What a Leucine-Lined Helical Surface Asks of a Nanobody

What does a leucine on a helix want from the protein that sits on it? Ours belongs to TsaB, the tRNA (adenosine(37)-N6)-threonylcarbamoyltransferase complex dimerization subunit type 1, from Candidatus Falkowbacteria. TsaB helps bacteria make a modified base found in certain tRNAs.

Target sequence: MNNIILYINTTSEEKVALALGKTGKLIAKKEFKAKYRQSERLLPAIDLLLKKAKVKLQDLAGIAVVRGPGPFTATRIGVTVANALSYALNIKIAGLRADEFNTVEAMIAMGWKKLKKEKAGKIVEPVYDREPNITIKN

The leucine is L43. Around it lie other greasy residues, I46, L57, V81 and L85, with polar or charged neighbors at the edges: S39, E40, D47, Q58 and R76.

Our binder is a nanobody, numbered sequentially along its chain.

Starting binder: EVQLVESGGGLVQAGESLRLSCAASGSVSPFILMGWYRQPPGKQREGVAAITYFGNTKYAESVKGRFAISKANAKNTVYLQMNSLRPEDTAVYYCKVELPGGSYWGQGTQVTVSS

Modelled complex:
Amino acid sequence: MNNIILYINTTSEEKVALALGKTGKLIAKKEFKAKYRQSERLLPAIDLLLKKAKVKLQDLAGIAVVRGPGPFTATRIGVTVANALSYALNIKIAGLRADEFNTVEAMIAMGWKKLKKEKAGKIVEPVYDREPNITIKN
Amino acid sequence: EVQLVESGGGLVQAGESLRLSCAASGSVSPFILMGWYRQPPGKQREGVAAITYFGNTKYAESVKGRFAISKANAKNTVYLQMNSLRPEDTAVYYCKVELPGGSYWGQGTQVTVSS
Repeated sequence: MNNIILYINTTSEEKVALALGKTGKLIAKKEFKAKYRQSERLLPAIDLLLKKAKVKLQDLAGIAVVRGPGPFTATRIGVTVANALSYALNIKIAGLRADEFNTVEAMIAMGWKKLKKEKAGKIVEPVYDREPNITIKN
Repeated sequence: EVQLVESGGGLVQAGESLRLSCAASGSVSPFILMGWYRQPPGKQREGVAAITYFGNTKYAESVKGRFAISKANAKNTVYLQMNSLRPEDTAVYYCKVELPGGSYWGQGTQVTVSS
């Protein structure tokens, strides 16, 4: 039970990818289109994934989130959710880079390795494709 | 944008109970966390209790067993039941909500517990 990891990847403009892994191996995944609606869709999608896998959120040993590179808003949404849940559940969090894996299996294995070395209380920072927007003042 | 309205504070005697409410409006996104912070006189603001979108709760050690946080799923409202109140619980209590896009705070409600 305490070796189950939630994986969150929102670094695509078009879709959100979620996975559950156990000891570095894939046990469930979900992808869906959510362009411009990631903030509305992400939490319900996590809930559905957990229910289908019969995993309770409090049974997670950690969260791995793809911190970028990726579009500013989409990436921030995934990282913010991951950090808040890690804090509230007092569990480990690890950041993964989108350019360091090319399969769900590689992502899951890498995230498990990183999380074994972490403590609760860590915060993951995003890596964006480009610098944040600058507000023009008149 | 998101507005938070706190209620339920007041003056009570040690050992009595209060129930705080915080209603959130103006958001279409689900809240990741809703919770309560407090600022005792002359001290820094500290976390009291939080509840996740999924219903998981977190409490400060000083309030465990005495305070209970809950939420109304459809109303974006969080409650803090405060039992067995002590003078040390005297503080301004602030509601906080976290969204994927940012955090919002209420204006605070005073709780005063006399000995």

In the starting model, the binder's I32, Y53 and F54 all touch L43. Its S29 hydrogen-bonds to S39, its N56 to Q58, its K58 to the backbone of Y87, and the backbone of its G101 to R76. The structures and the binding effects here are all calculated; none has been measured. Each candidate is compared with the current lead, which at first is the starting binder.

1. Take K58W, in the second binding loop (CDR2). The binder's K58 hydrogen-bonds to the backbone of the target's Y87 and lies against Y87 and A88. Does the K58W variant lose affinity for the target?
Result: Yes, some affinity is predicted to be lost, and K58 stays. W58 makes no steady contact with the target, and the binder's N56 lets go of L89. The likely cost is the missing hydrogen bond, which the large aromatic ring does not replace.

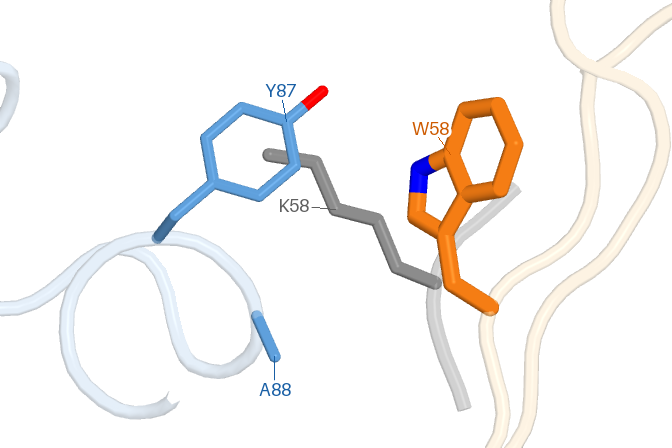
K58W beside the target's Y87 and A88, with the old side chain in gray, the new one in orange and the target's residues in blue. Here and below, any dashes link polar atoms that lie close in one sampled model; some don't hold up in repeat predictions, and the text doesn't count them.

2. Now V28L, in the first binding loop (CDR1). The binder's V28 only comes near the target's E40. Would V28L leave the binder binding the target any differently from the current lead?
Result: Yes, more strongly, by prediction. V28L is carried forward. L28 now rests against E40, plausibly because leucine is slightly larger than valine and reaches further.

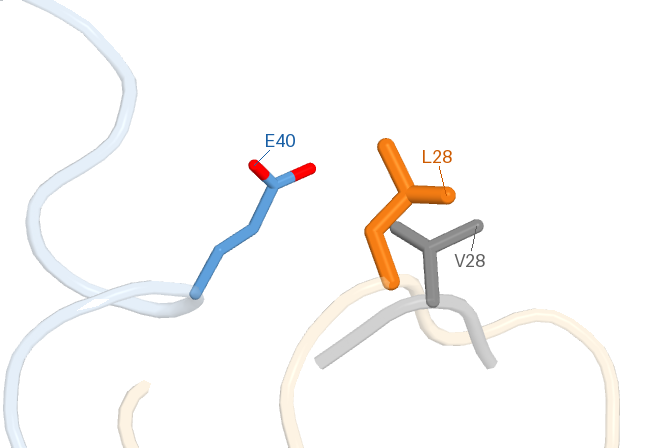
V28L beside the target's E40.

3. Next, P30N, also in CDR1. The binder's P30 lies against the target's E40 and L43. Is binding lost with P30N?
Result: Yes, binding is predicted to decline, and P30 stays. N30 gains a hydrogen bond to the backbone of S39 and keeps E40, but gives up L43. Nearby, the binder's L28 loses E40, S29 loses its packing against S39, and L33 loses A88. A polar side chain probably suits greasy L43 less well, and the added hydrogen bond does not make up the difference.

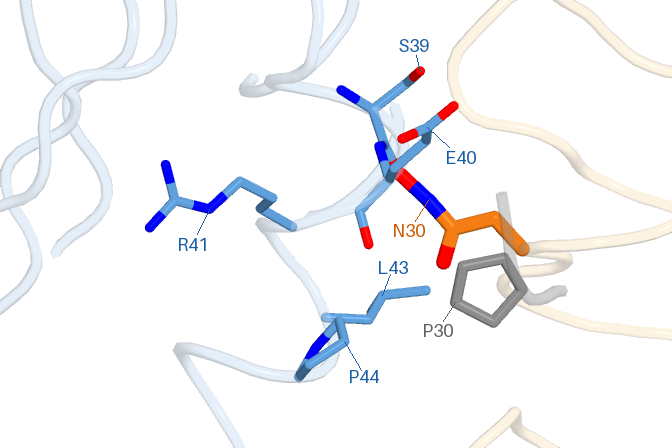
P30N among the target's S39, E40, R41, L43 and P44.

4. Consider I32V, in CDR1. The binder's I32 touches a greasy patch of the target: L43, T80, V81, A84 and L85. Would you be so kind as to tell me whether the I32V variant binds the target more tightly or more loosely than the current lead does?
Result: Neither; it is predicted to bind about as well, and the lead is unchanged. V32 keeps all of those neighbors except T80. The binder's K58 gains a hydrogen bond to N90, while its L33 loses A88. Valine is only a little smaller than isoleucine and just as greasy, which may be why so little changes.

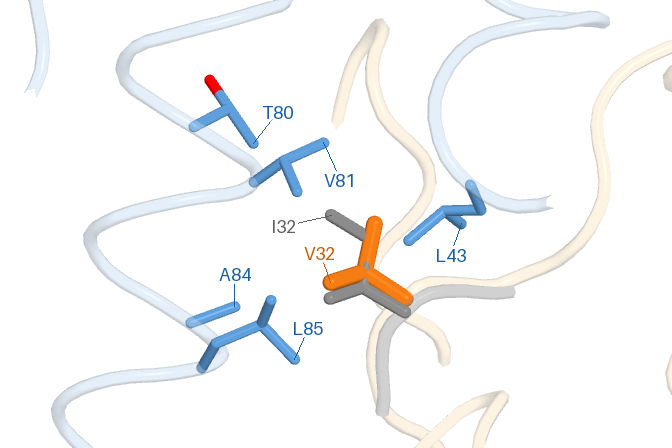
I32V among the target's L43, T80, V81, A84 and L85.

5. Turn to F54R, in CDR2. The binder's F54 sits among the target's L43, I46, D47, L57 and L85. Would you expect F54R to help this binder engage the target?
Result: No, it is expected to hinder engagement severely, and F54 stays. The model cannot settle on a reliable placement for this variant, so there are no new contacts to trust. Arginine's charge probably sits poorly among so many greasy side chains, even with the acidic D47 close by.

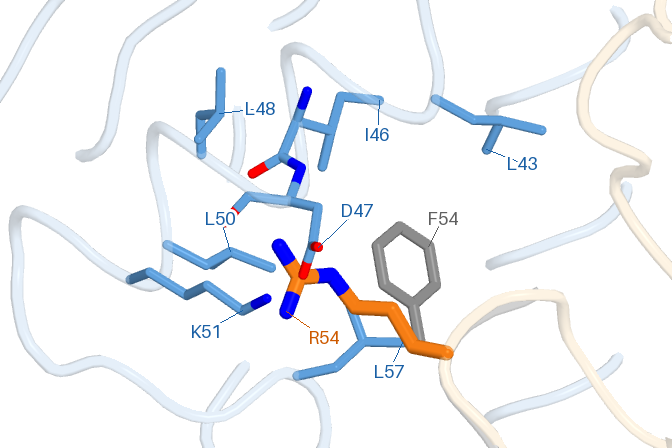
F54R laid onto the earlier design's pose, with the target's L43, I46, D47, L48, L50, K51 and L57.

6. Back to the same isoleucine, now with I32S. The binder's I32 still touches L43, T80, V81, A84 and L85. Does the I32S variant lose affinity for the target?
Result: No, it is predicted to gain affinity. I32S joins V28L in the lead. S32 itself touches only L43, so the gain appears elsewhere: the binder's L33 reaches A84, its P100 reaches L43, and the backbone of G101 adds a hydrogen bond to T80. L33 gives up A88 and Y53 gives up P44. Perhaps the smaller serine gives its neighbors room to settle.

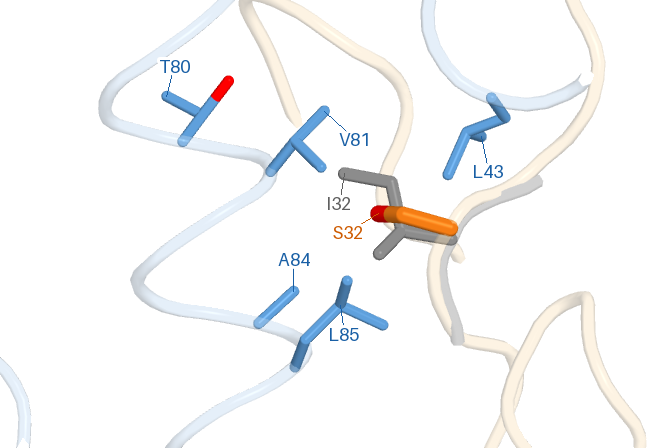
I32S among the target's L43, T80, V81, A84 and L85.

7. Now G101S, in the third binding loop (CDR3). The backbone of the binder's G101 hydrogen-bonds to the target's R76 and T80. Would G101S leave the binder binding the target any differently from the current lead?
Result: Yes, far more weakly, by prediction, and G101 stays. The backbone bond to R76 survives, but the one to T80 is gone. Even serine's small side chain may be too much here, though one lost bond hardly explains so large a drop.

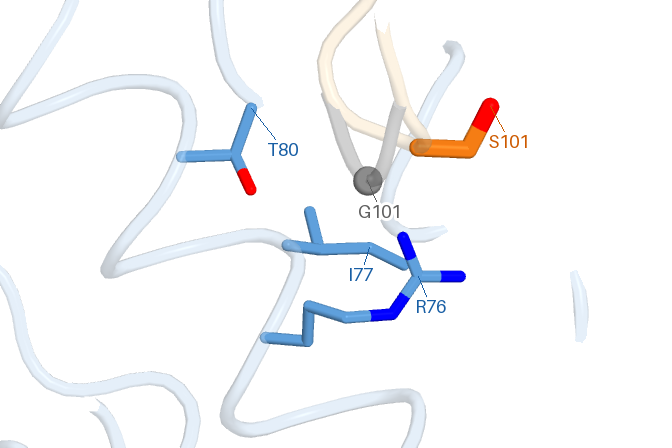
G101S beside the target's R76, I77 and T80.

8. What about L33V, in CDR1? The binder's L33 lies against the target's A84 and Y87. Is binding lost with L33V?
Result: Yes, binding is predicted to decline sharply, and L33 stays. The whole binder shifts in the model, leaving V33 merely near P132, and P100 loses I77. The smaller valine probably fills the space at A84 and Y87 less well.

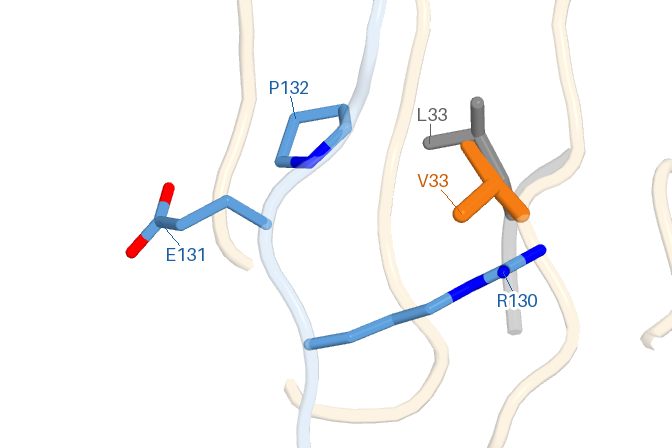
L33V near the target's R130, E131 and P132, with the old binder laid onto the new pose.

9. Next, P100L, in CDR3. The binder's P100 touches the target's S39, L43, I77 and V81. Would you kindly say whether the P100L variant binds the target more tightly or more loosely than the current lead does?
Result: Much more loosely, by prediction, and P100 stays. No placement of this variant can be trusted, so the contacts cannot tell us why. Leucine is greasy too, which suggests that greasiness alone is not enough here.

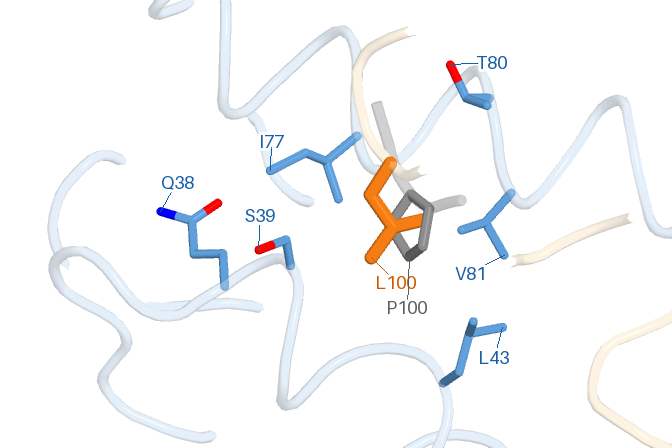
P100L among the target's Q38, S39, L43, I77, T80 and V81.

10. Return to CDR1 with P30F. The binder's P30 lies against the target's E40 and L43. Would you expect P30F to help this binder engage the target?
Result: No, it is expected to hinder engagement badly, and P30 stays. F30 keeps E40 but not L43. The binder's Y53 regains P44, yet S29 loses both its hydrogen bond to S39 and its packing there. The bulky ring may be crowding that neighbor.

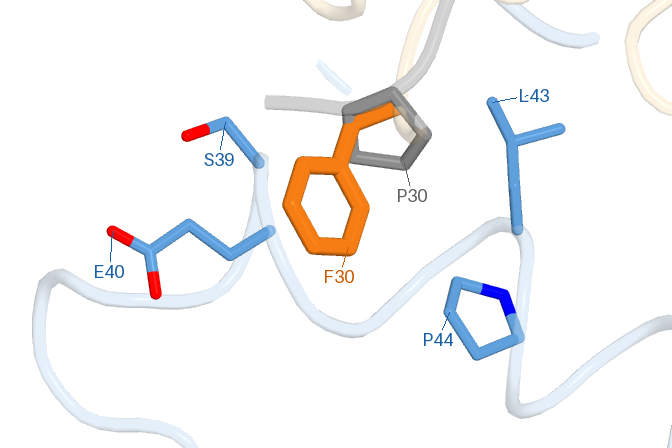
P30F among the target's S39, E40, L43 and P44.

11. Then P100N, in CDR3. The binder's P100 touches S39, L43, I77 and V81 on the target. Does the P100N variant lose affinity for the target?
Result: Yes, a great deal of affinity is predicted to be lost, and P100 stays. N100 forms a hydrogen bond to S39 but drops its packing on all four residues. Polar asparagine is probably a poor match for L43, I77 and V81.

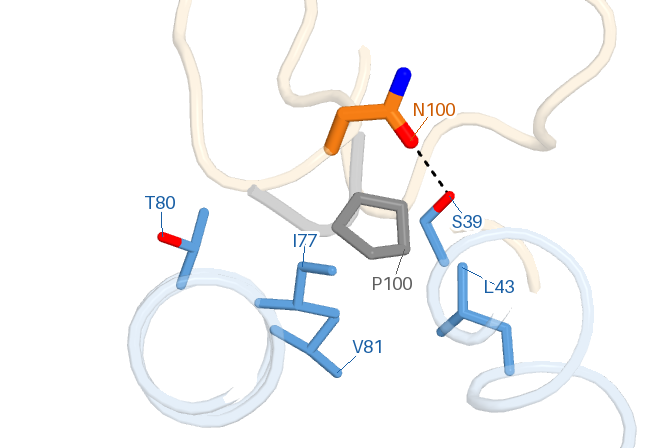
P100N among the target's S39, L43, I77, T80 and V81.

12. Consider F54Y, in CDR2. It keeps an aromatic ring and adds a hydroxyl where the binder's F54 meets the target's L43, I46, D47, L57 and L85. Would F54Y leave the binder binding the target any differently from the current lead?
Result: Yes, far more weakly, by prediction, and F54 stays. The model gives no dependable placement. The extra polar group may be unwelcome among those greasy residues, but without trusted contacts that remains a guess.

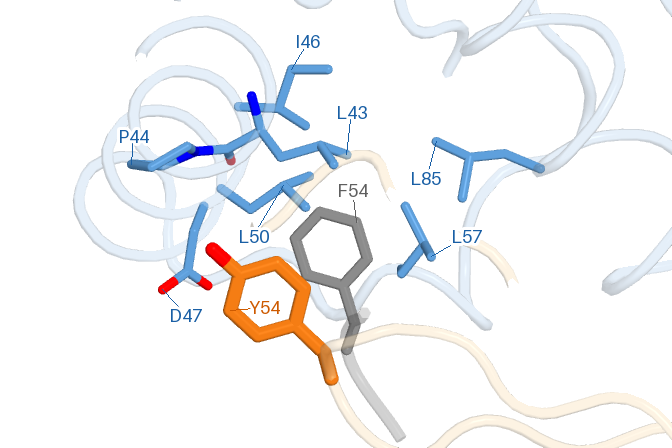
F54Y laid onto the earlier design's pose, with the target's L43, P44, I46, D47, L50, L57 and L85.

13. Now S29P, in CDR1. The binder's S29 hydrogen-bonds to the target's S39 and lies against it. Is binding lost with S29P?
Result: Yes, binding is predicted to fall steeply, and S29 stays. P29 only comes near E40. The binder's P30 gains P44 and S32 gains V81, while L33 loses A84. Proline lacks serine's hydroxyl, and the lost bond to S39 is the likeliest cost.

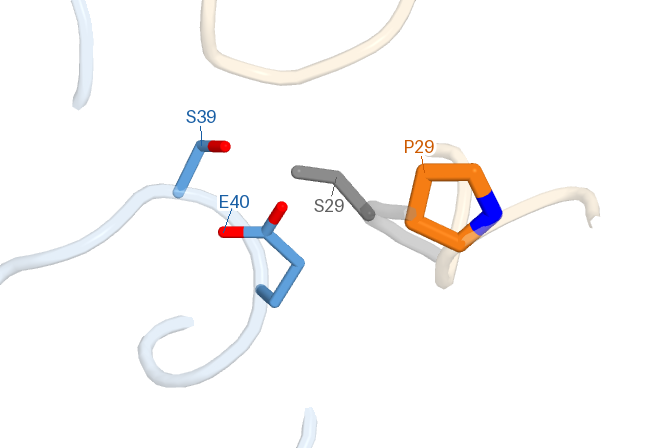
S29P beside the target's S39 and E40.

14. Look at G102D, in CDR3. The binder's G102 sits near the target's R76 and T80 without firm contact. Would you be so good as to tell me whether the G102D variant binds the target more tightly or more loosely than the current lead does?
Result: More tightly, by prediction. G102D joins V28L and I32S in the lead. D102 is still only near R76, so the contacts do not really explain the gain. Attraction between the negative aspartate and the positive arginine is a reasonable guess.

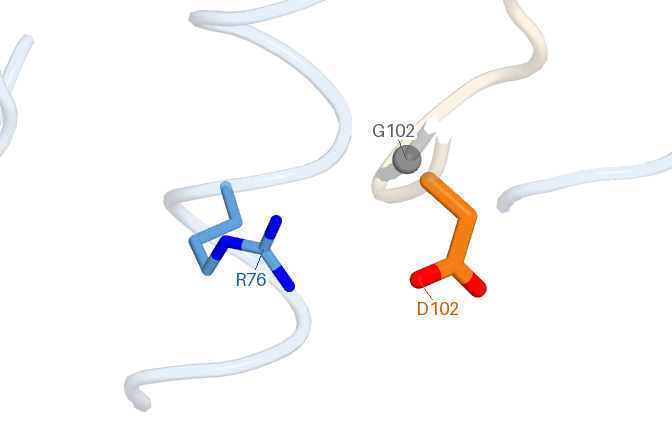
G102D beside the target's R76.

15. One residue earlier comes G101E. The backbone of the binder's G101 hydrogen-bonds to the target's R76 and T80. Would you expect G101E to help this binder engage the target?
Result: No, it is expected to hinder engagement severely, and G101 stays. Both backbone bonds vanish, leaving E101 loosely near S39, R76 and I77. The binder's P100 loses L43 and I77, while N56 gains L57. The larger side chain probably disturbs the loop, and its negative charge near R76 does not compensate.

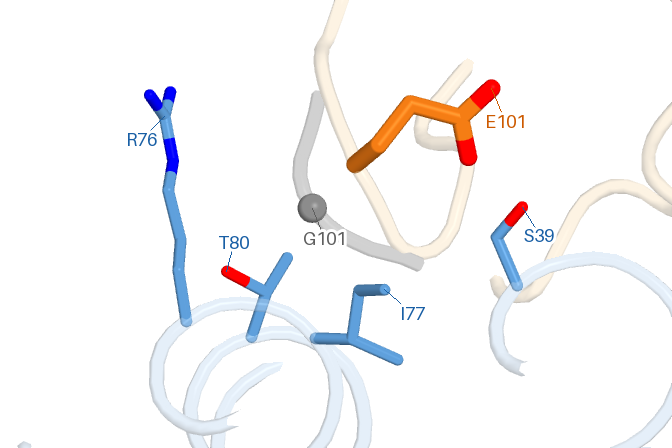
G101E among the target's S39, R76, I77 and T80.

16. Finally for this proline, P30G. The binder's P30 lies against the target's E40 and L43. Does the P30G variant lose affinity for the target?
Result: Yes, a large loss of affinity is predicted, and P30 stays. G30 is merely near L43. The binder's S29 loses its hydrogen bond to S39 and its packing there, while N56 gains L57. Glycine has no side chain to cover E40 and L43.

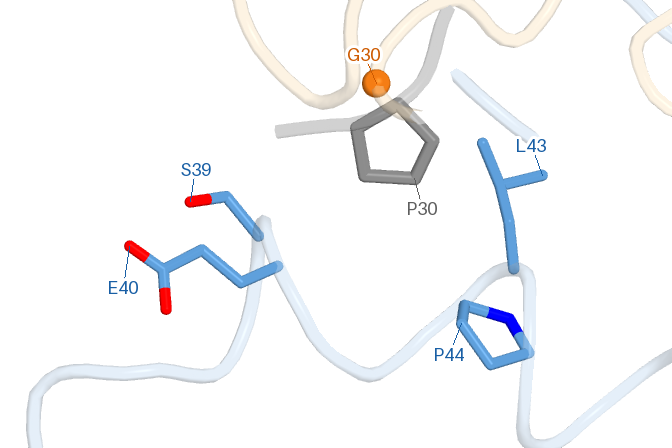
P30G among the target's S39, E40, L43 and P44.

The best design overall therefore carries V28L + I32S + G102D, and is predicted to bind far more strongly than the starting binder.

Final binder: EVQLVESGGGLVQAGESLRLSCAASGSLSPFSLMGWYRQPPGKQREGVAAITYFGNTKYAESVKGRFAISKANAKNTVYLQMNSLRPEDTAVYYCKVELPGDSYWGQGTQVTVSS

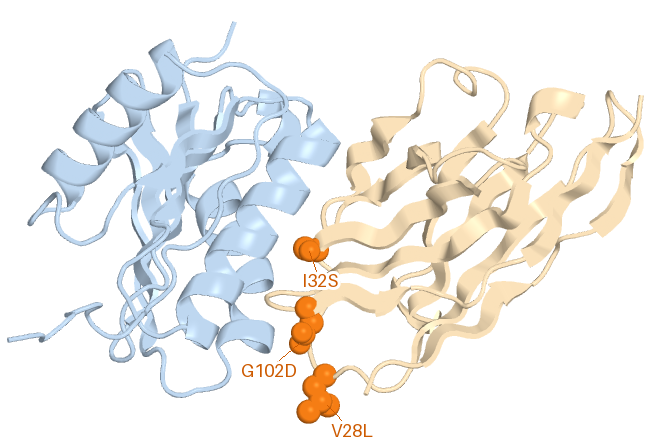
The whole final complex, with the target in pale blue, the binder in pale orange and the side chains that differ from the start as orange spheres.

So what does this target want from a binder? The predictions favor a greasy center with exact fits around it. At 54, they favor phenylalanine among L43, I46, D47, L57 and L85; neither a charged arginine nor a hydroxyl-bearing tyrosine is tolerated. At 33, they favor leucine over the smaller valine. At 100, they favor proline against S39, L43, I77 and V81, over both greasy leucine and polar asparagine.

Around that center, they favor serine at 29 to bond with S39, and proline at 30, where polar, bulky and absent side chains all cost binding. Lysine at 58 suits the backbone of Y87 better than tryptophan does. Glycine at 101 lets the backbone meet R76 and T80, and both side chains tried there do great harm.

Room for improvement lies beside these anchors: leucine at 28 against E40, a small serine at 32, and an acidic residue at 102 near R76, though the reason for that last gain is the least certain. What to avoid, then, is adding bulk or polarity at an anchor in the hope that one new hydrogen bond will pay for it. In these predictions, at 30 and at 100, it does not.